The nanobody in this design run covers a mostly helical surface of a Pseudomonadota endoribonuclease L-PSP, where nonpolar side chains lie among charged ones and a loop runs along one edge. Every structure here is a model, and every outcome comes from comparing computed interfaces rather than from measurement.

Target sequence: MRVEFNMVTGAPKRIAPYSHSVLCGDFLMVTGQMPIDPTTNEWVRGSIENQTMVVMENIKNILMYSQMSIRNIVQCRVFLSSMELYDKFNVVYEKIFVDGDLPARTCIAVSGLAGDADVEIDVIACRRTD

Starting nanobody: QVQLVESGGGLVQAGGTLKLSCAASGSTLDILEMAWYRQAPGKQRELVASILLNFLTSYADSVKGRFTISKDNAENTLYLRMNSLKPEDTAVYYCKANRVLDGKEYDYWGQGTQVTVSS

The two are predicted to dock like this:
Amino acid sequence: MRVEFNMVTGAPKRIAPYSHSVLCGDFLMVTGQMPIDPTTNEWVRGSIENQTMVVMENIKNILMYSQMSIRNIVQCRVFLSSMELYDKFNVVYEKIFVDGDLPARTCIAVSGLAGDADVEIDVIACRRTD
Amino acid sequence: QVQLVESGGGLVQAGGTLKLSCAASGSTLDILEMAWYRQAPGKQRELVASILLNFLTSYADSVKGRFTISKDNAENTLYLRMNSLKPEDTAVYYCKANRVLDGKEYDYWGQGTQVTVSS
């Protein structure tokens, strides 16, 4: 079984000891993405909707490095700064997956996120034969 | 408040190419999705193509392989490149933006640009 540890050009600079993604056979594990603009490496502040858009774009770019897309995501873990953001987050989240199968999901609030972000998301993606 | 201004419509012969533009201005943060719709005389407005999160594209079956939606994020401009145009593509083309803020959706529409495809 092939294992690849990837650092992806165009993803946010590493700020801690992790790979951007790890490919293990048909599965790609993507490190928790934060609302960081990958061109400036600055934290994106503001609404949960805008932060989620940045996070998902970062995830998409890392998936593309391994020839995958949002449609390959089979699991999402969502970490919010507060459950008060849950319903607002879900509006954006649902639109991301509206045309396909919904991934397995955990969505919880945590006591703190890196950079005082309001959202962090990691995913597992899987190669699809159909 | 978001304002959308379409351009690039016109008269073109069947088989031809056009590129539509839609410039977005105003409160463009939190625009989650942009799309092109069209309305032919006597018909309902229909979705042609959309782009979600600046990268997730979708197309109506009638235009797949012929039309390409894209967005220039630096210029806040949405494009529709239309190849292999057919008379049935004749319609007014409208730009739409969907903004989501505080869990509420807001839709904004442009004035439309006419596309006429002659045989």

Residues are numbered sequentially along each chain, not by an antibody scheme. Target residues are labelled as such, and all others belong to the binder. Each mutant is compared with the parent sequence, the best design up to that point.

## L32Y+L53I+V100W

L32 in CDR1 rests against target M53, V92 and K95, L53 in CDR2 against target M53, M56 and I96, and V100 in CDR3 against target E49 and V91. The mutant is predicted to be harmful, and it has no reliable bound position. Two large aromatic rings may crowd sites that suit smaller side chains, though the altered branching at position 53 could also matter.

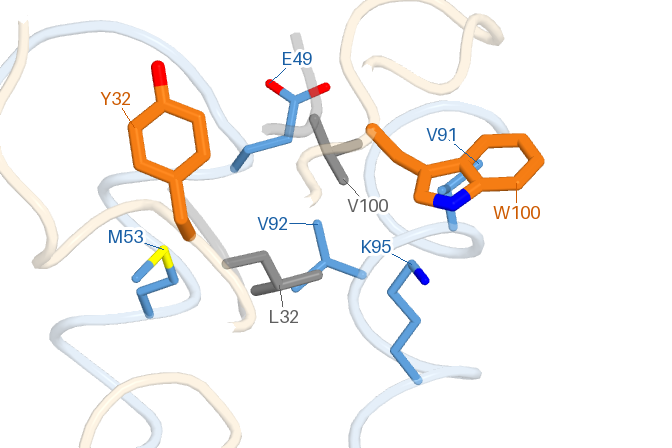
V100W and L32Y, overlaid on the parent's pose near target E49, M53, V91, V92 and K95, with old side chains gray, new ones orange and target residues blue. Each close-up shows one of several predicted models, with close polar atoms joined by dashes; a bond that most other predictions lack is treated as absent in the text.

## L29I+N54T

L29 in CDR1 has no consistent contact, and N54 in CDR2 only grazes target M53 and E57. Computed binding goes up, and this mutant becomes the parent sequence. I29 now meets target N50, while T54 packs against target E57 and hydrogen-bonds to it, including through the backbone. These gains apparently outweigh the lost contacts of F55 with target M56 and L56 with target I70.

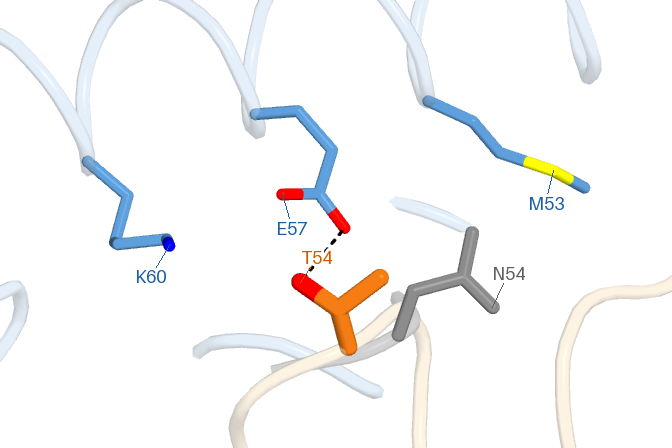
N54T beside target M53, E57 and K60.

## I31L+L53M+L101I

L53 lies against target M53 and I96, whereas I31 only brushes target M53 and L101 skims target S47 and E49. Together the mutations are predicted to be very harmful. The model cannot place the binder with confidence. All three side chains stay nonpolar, so shape may be the problem.

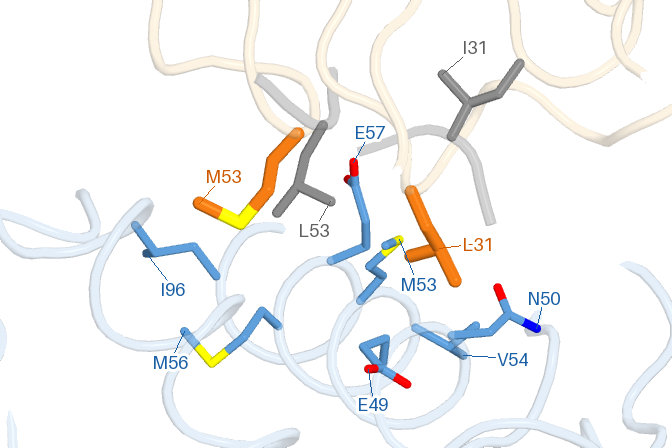
L53M and I31L, overlaid on the parent's pose near target N50, M53, M56, E57 and I96.

## L53A+T54N

This mutant shortens L53, which touches target M53 and I96, and replaces T54, the partner of target E57. Computed binding goes down. A53 keeps both neighbors and F55 regains target M56, but N54 loses the hydrogen bonds to target E57. That loss is a likely cause, although alanine also buries less surface than leucine.

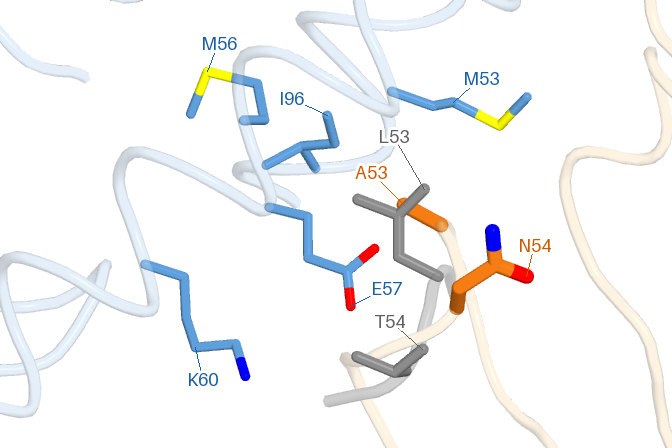
L53A and T54N with target M53, M56, E57, K60 and I96.

## N98D

N98 in CDR3 makes only slight contact with target K95 in this parent. Aspartate here is predicted to be very harmful, leaving no dependable pose. An acid near a lysine looks attractive, but E105 already pairs with target K95, and another negative charge may be poorly accommodated.

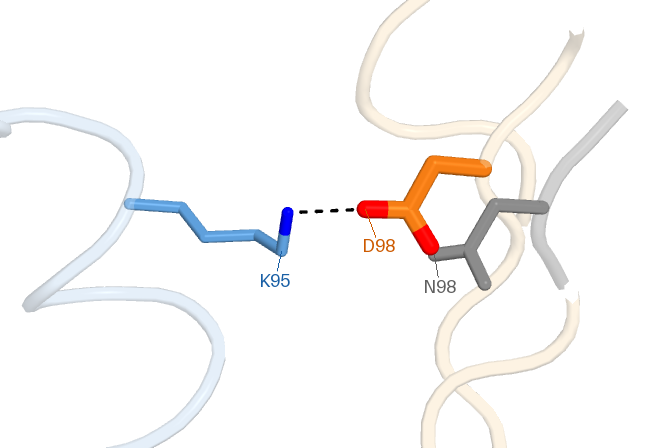
N98D next to target K95.

## D30N+L32E+F55I

D30 hydrogen-bonds to target S47, L32 covers target M53, V92 and K95, and F55 lies across target E57, K60 and I70. Computed binding drops steeply, and no convincing complex forms. Burying glutamate against methionine and valine is probably costly, but the lost charge at 30 and lost ring at 55 may contribute.

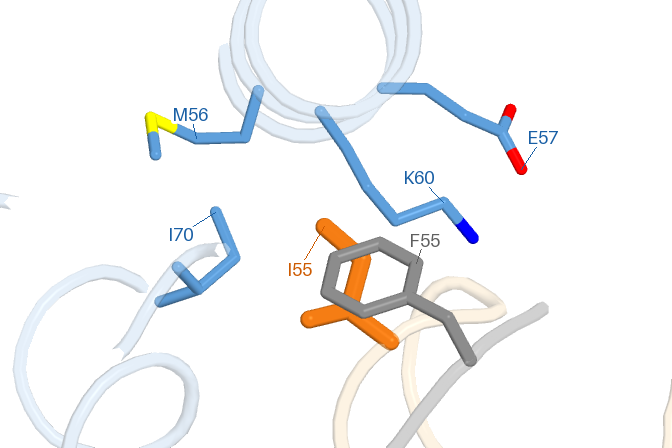
F55I among target M56, E57, K60 and I70.

## I29L+T54A+L101V

I29 touches target N50, T54 bonds to target E57, and L101 sits at the fringe of target S47 and E49. This combination is predicted to be very harmful, and its placement is uncertain. Alanine has no hydroxyl to offer target E57, a plausible explanation that this triple mutant cannot isolate.

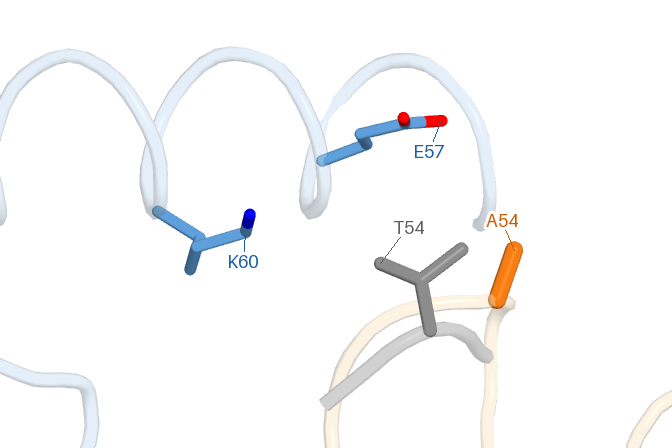
T54A near target E57 and K60.

## D30E

D30 in CDR1 hydrogen-bonds to S47 in the target loop. Lengthening it by one methylene is predicted to be helpful, and E30 is carried forward. It keeps the hydrogen bond and adds packing against target S47 and N50. The longer chain probably allows a closer fit with the same acidic group.

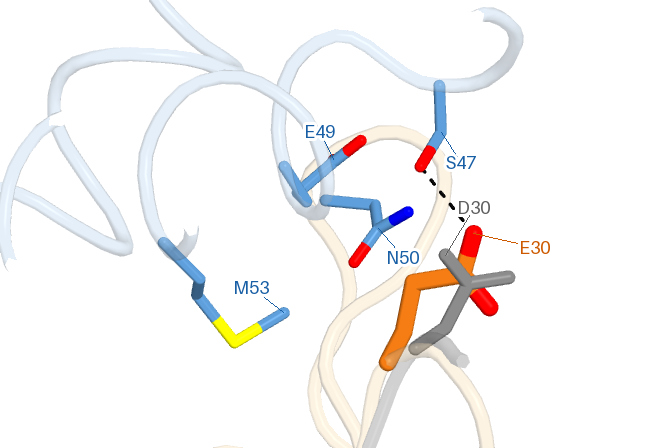
D30E with target S47, E49, N50 and M53.

## L52F+L53I+N98H

L52 in CDR2 contacts target K95 and I96, L53 contacts target M53 and I96, and N98 lightly touches target K95. Computed binding falls sharply, with no trustworthy pose. Two new rings near target K95 may be too bulky, and isoleucine may fit position 53 less well than leucine.

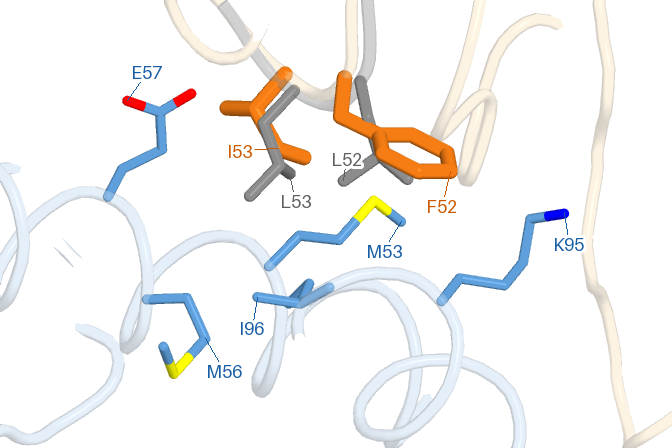
L53I and L52F, overlaid on the parent's pose near target M53, M56, E57, K95 and I96.

## I29L+L52I+S58N

I29 rests on target N50 and L52 on target K95 and I96, while S58 in CDR2 has no regular partner. The mutant is predicted to be helpful and becomes the parent sequence. L29 only grazes target N50 and M53, I52 retains just target K95, and N58 makes no lasting contact. These contacts do not explain the gain.

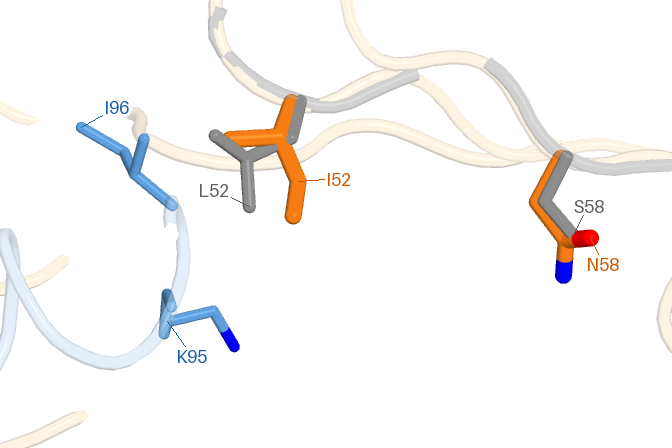
L52I and S58N, shown with target K95 and I96.

## L29R+F55V

L29 is at the margin of target N50 and M53, and F55 spans target E57, K60 and I70. Computed binding goes down a long way. R29 remains marginal, and V55 reaches only target K60. L56 picks up target I70, but T54 loses its packing and backbone bond with target E57, and E30 its packing on target S47. The phenylalanine ring may help hold neighboring T54 in place.

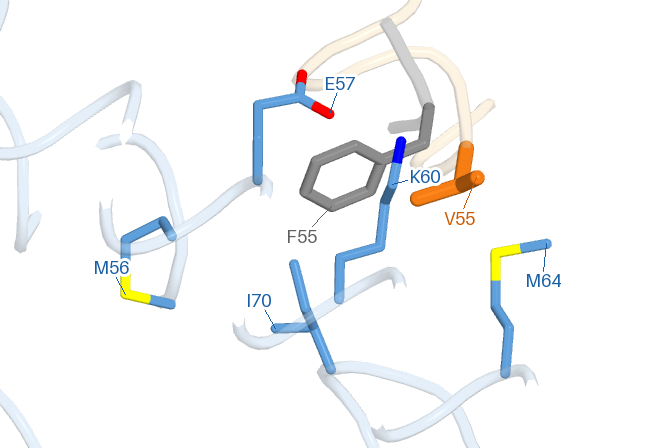
F55V with target M56, E57, K60, M64 and I70.

## E33N

E33 in CDR1 forms a salt bridge with target K95. This single mutation is predicted to be very harmful, and the binder no longer has a well-defined position. Asparagine is shorter and neutral, so the lost ion pair is the likely reason.

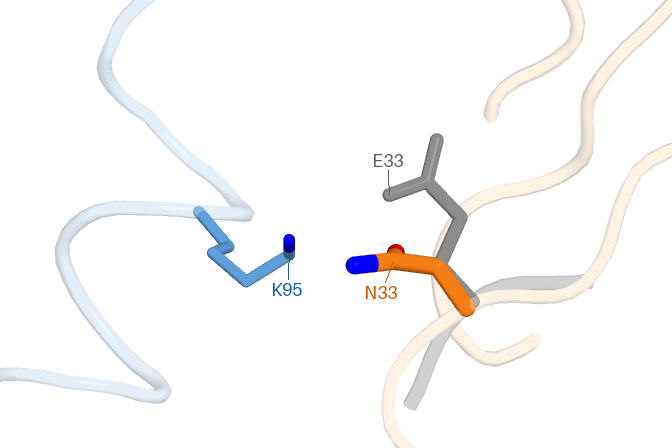
E33N, overlaid on the parent's pose beside target K95.

## L32F+L101G

L32 sits against target M53, V92 and K95, and L101 hardly reaches target S47 and E49. The pair is predicted to be very harmful. Both new residues keep those neighbors and T54 gains a hydrogen bond to target K60, but E30 loses target S47 and E33 loses its salt bridge. The ring may displace CDR1, or glycine may loosen CDR3.

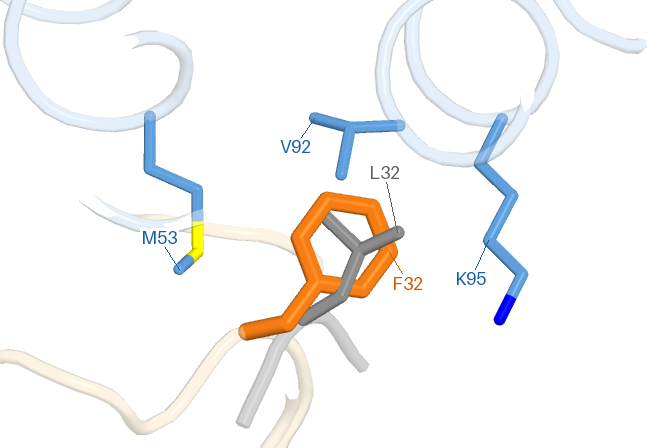
F32 replacing L32 against target M53, V92 and K95.

## E30N+L53G+N98L

E30 bonds to and packs against target S47, L53 covers target M53 and I96, and N98 hydrogen-bonds to target K95 in this parent. Computed binding goes far down, and the model finds no secure arrangement. Three contact sites change at once, so a lost charge, a missing side chain and a lost amide are all possible causes.

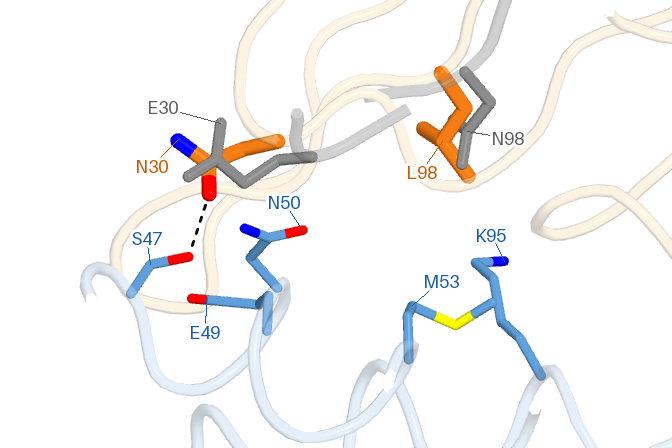
E30N and N98L with target S47, E49, N50, M53 and K95.

## L32M+F55V

L32 touches target M53, V92 and K95, and F55 touches target E57, K60 and I70. A large fall in computed binding follows. M32 keeps the same partners, while V55 meets target K60 and M64. L53 gains target M56 and E57, and T54 gives up target E57 for a hydrogen bond to target K60. Both F55V mutants thus disturb T54, which suggests that the ring supports its contact with target E57.

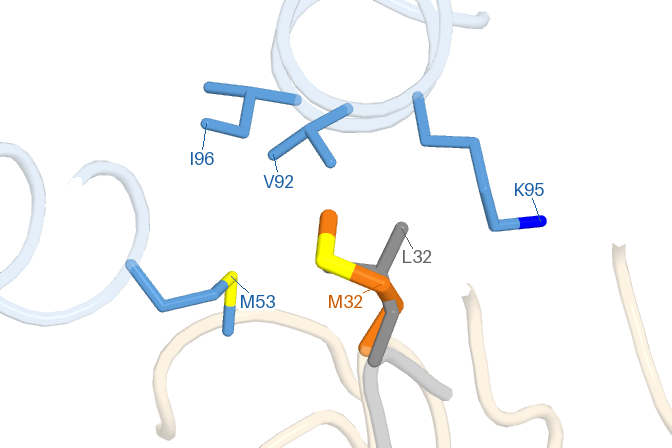
L32M among target M53, V92, K95 and I96.

## L32D+L53M

L32 and L53 both lean on target M53, with L32 also reaching target V92 and K95, and L53 target I96. The mutant is predicted to be very harmful and yields no credible pose. A carboxylate probably suits this nonpolar patch poorly, although methionine at binder position 53 may share the blame.

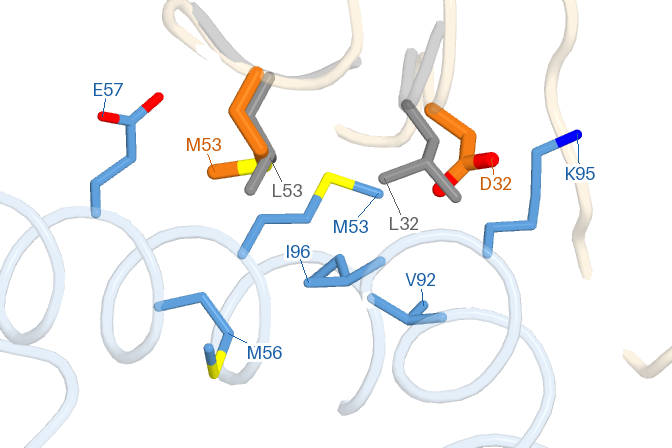
L32D and L53M, overlaid on the parent's pose near target M53, M56, V92, K95 and I96.

## The resulting design

The best design is the parent sequence produced by I29L+L52I+S58N. It differs from the start by D30E+L52I+N54T+S58N, since position 29 has returned to leucine. Its computed binding is far better than the start's, and its interface is modelled with confidence.

Final nanobody: QVQLVESGGGLVQAGGTLKLSCAASGSTLEILEMAWYRQAPGKQRELVASIILTFLTNYADSVKGRFTISKDNAENTLYLRMNSLKPEDTAVYYCKANRVLDGKEYDYWGQGTQVTVSS

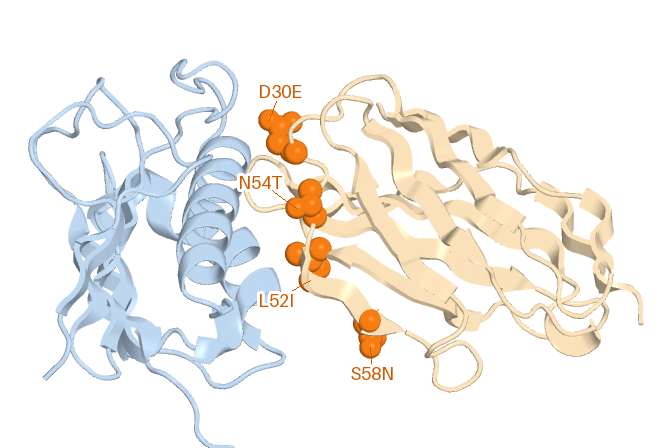
The final complex, with the target pale blue, the binder pale orange and side chains that differ from the start as orange spheres.

The predictions favor a binder that covers target M53, V92 and I96 with medium-sized aliphatic side chains, here L32, L53 and L56. They also favor polar partners around target K95: salt bridges from E33 and E105 and a hydrogen bond from neutral N98, with I52 packed alongside. In CDR2, threonine at 54 suits target E57, and phenylalanine at 55 spans target E57, K60 and I70.

Elsewhere, glutamate at 30 is preferred to aspartate for target S47. CDR3 contributes V100 against target E49 and V91, backbone hydrogen bonds from D102 and G103 to target E49, and a salt bridge from D102 to target K88.

The clearest changes to avoid are E33N and N98D, each predicted to be very harmful alone. The predictions also disfavor charged or larger residues at 32, replacements for L53, and smaller side chains at 55, though these appear only in combination with other mutations.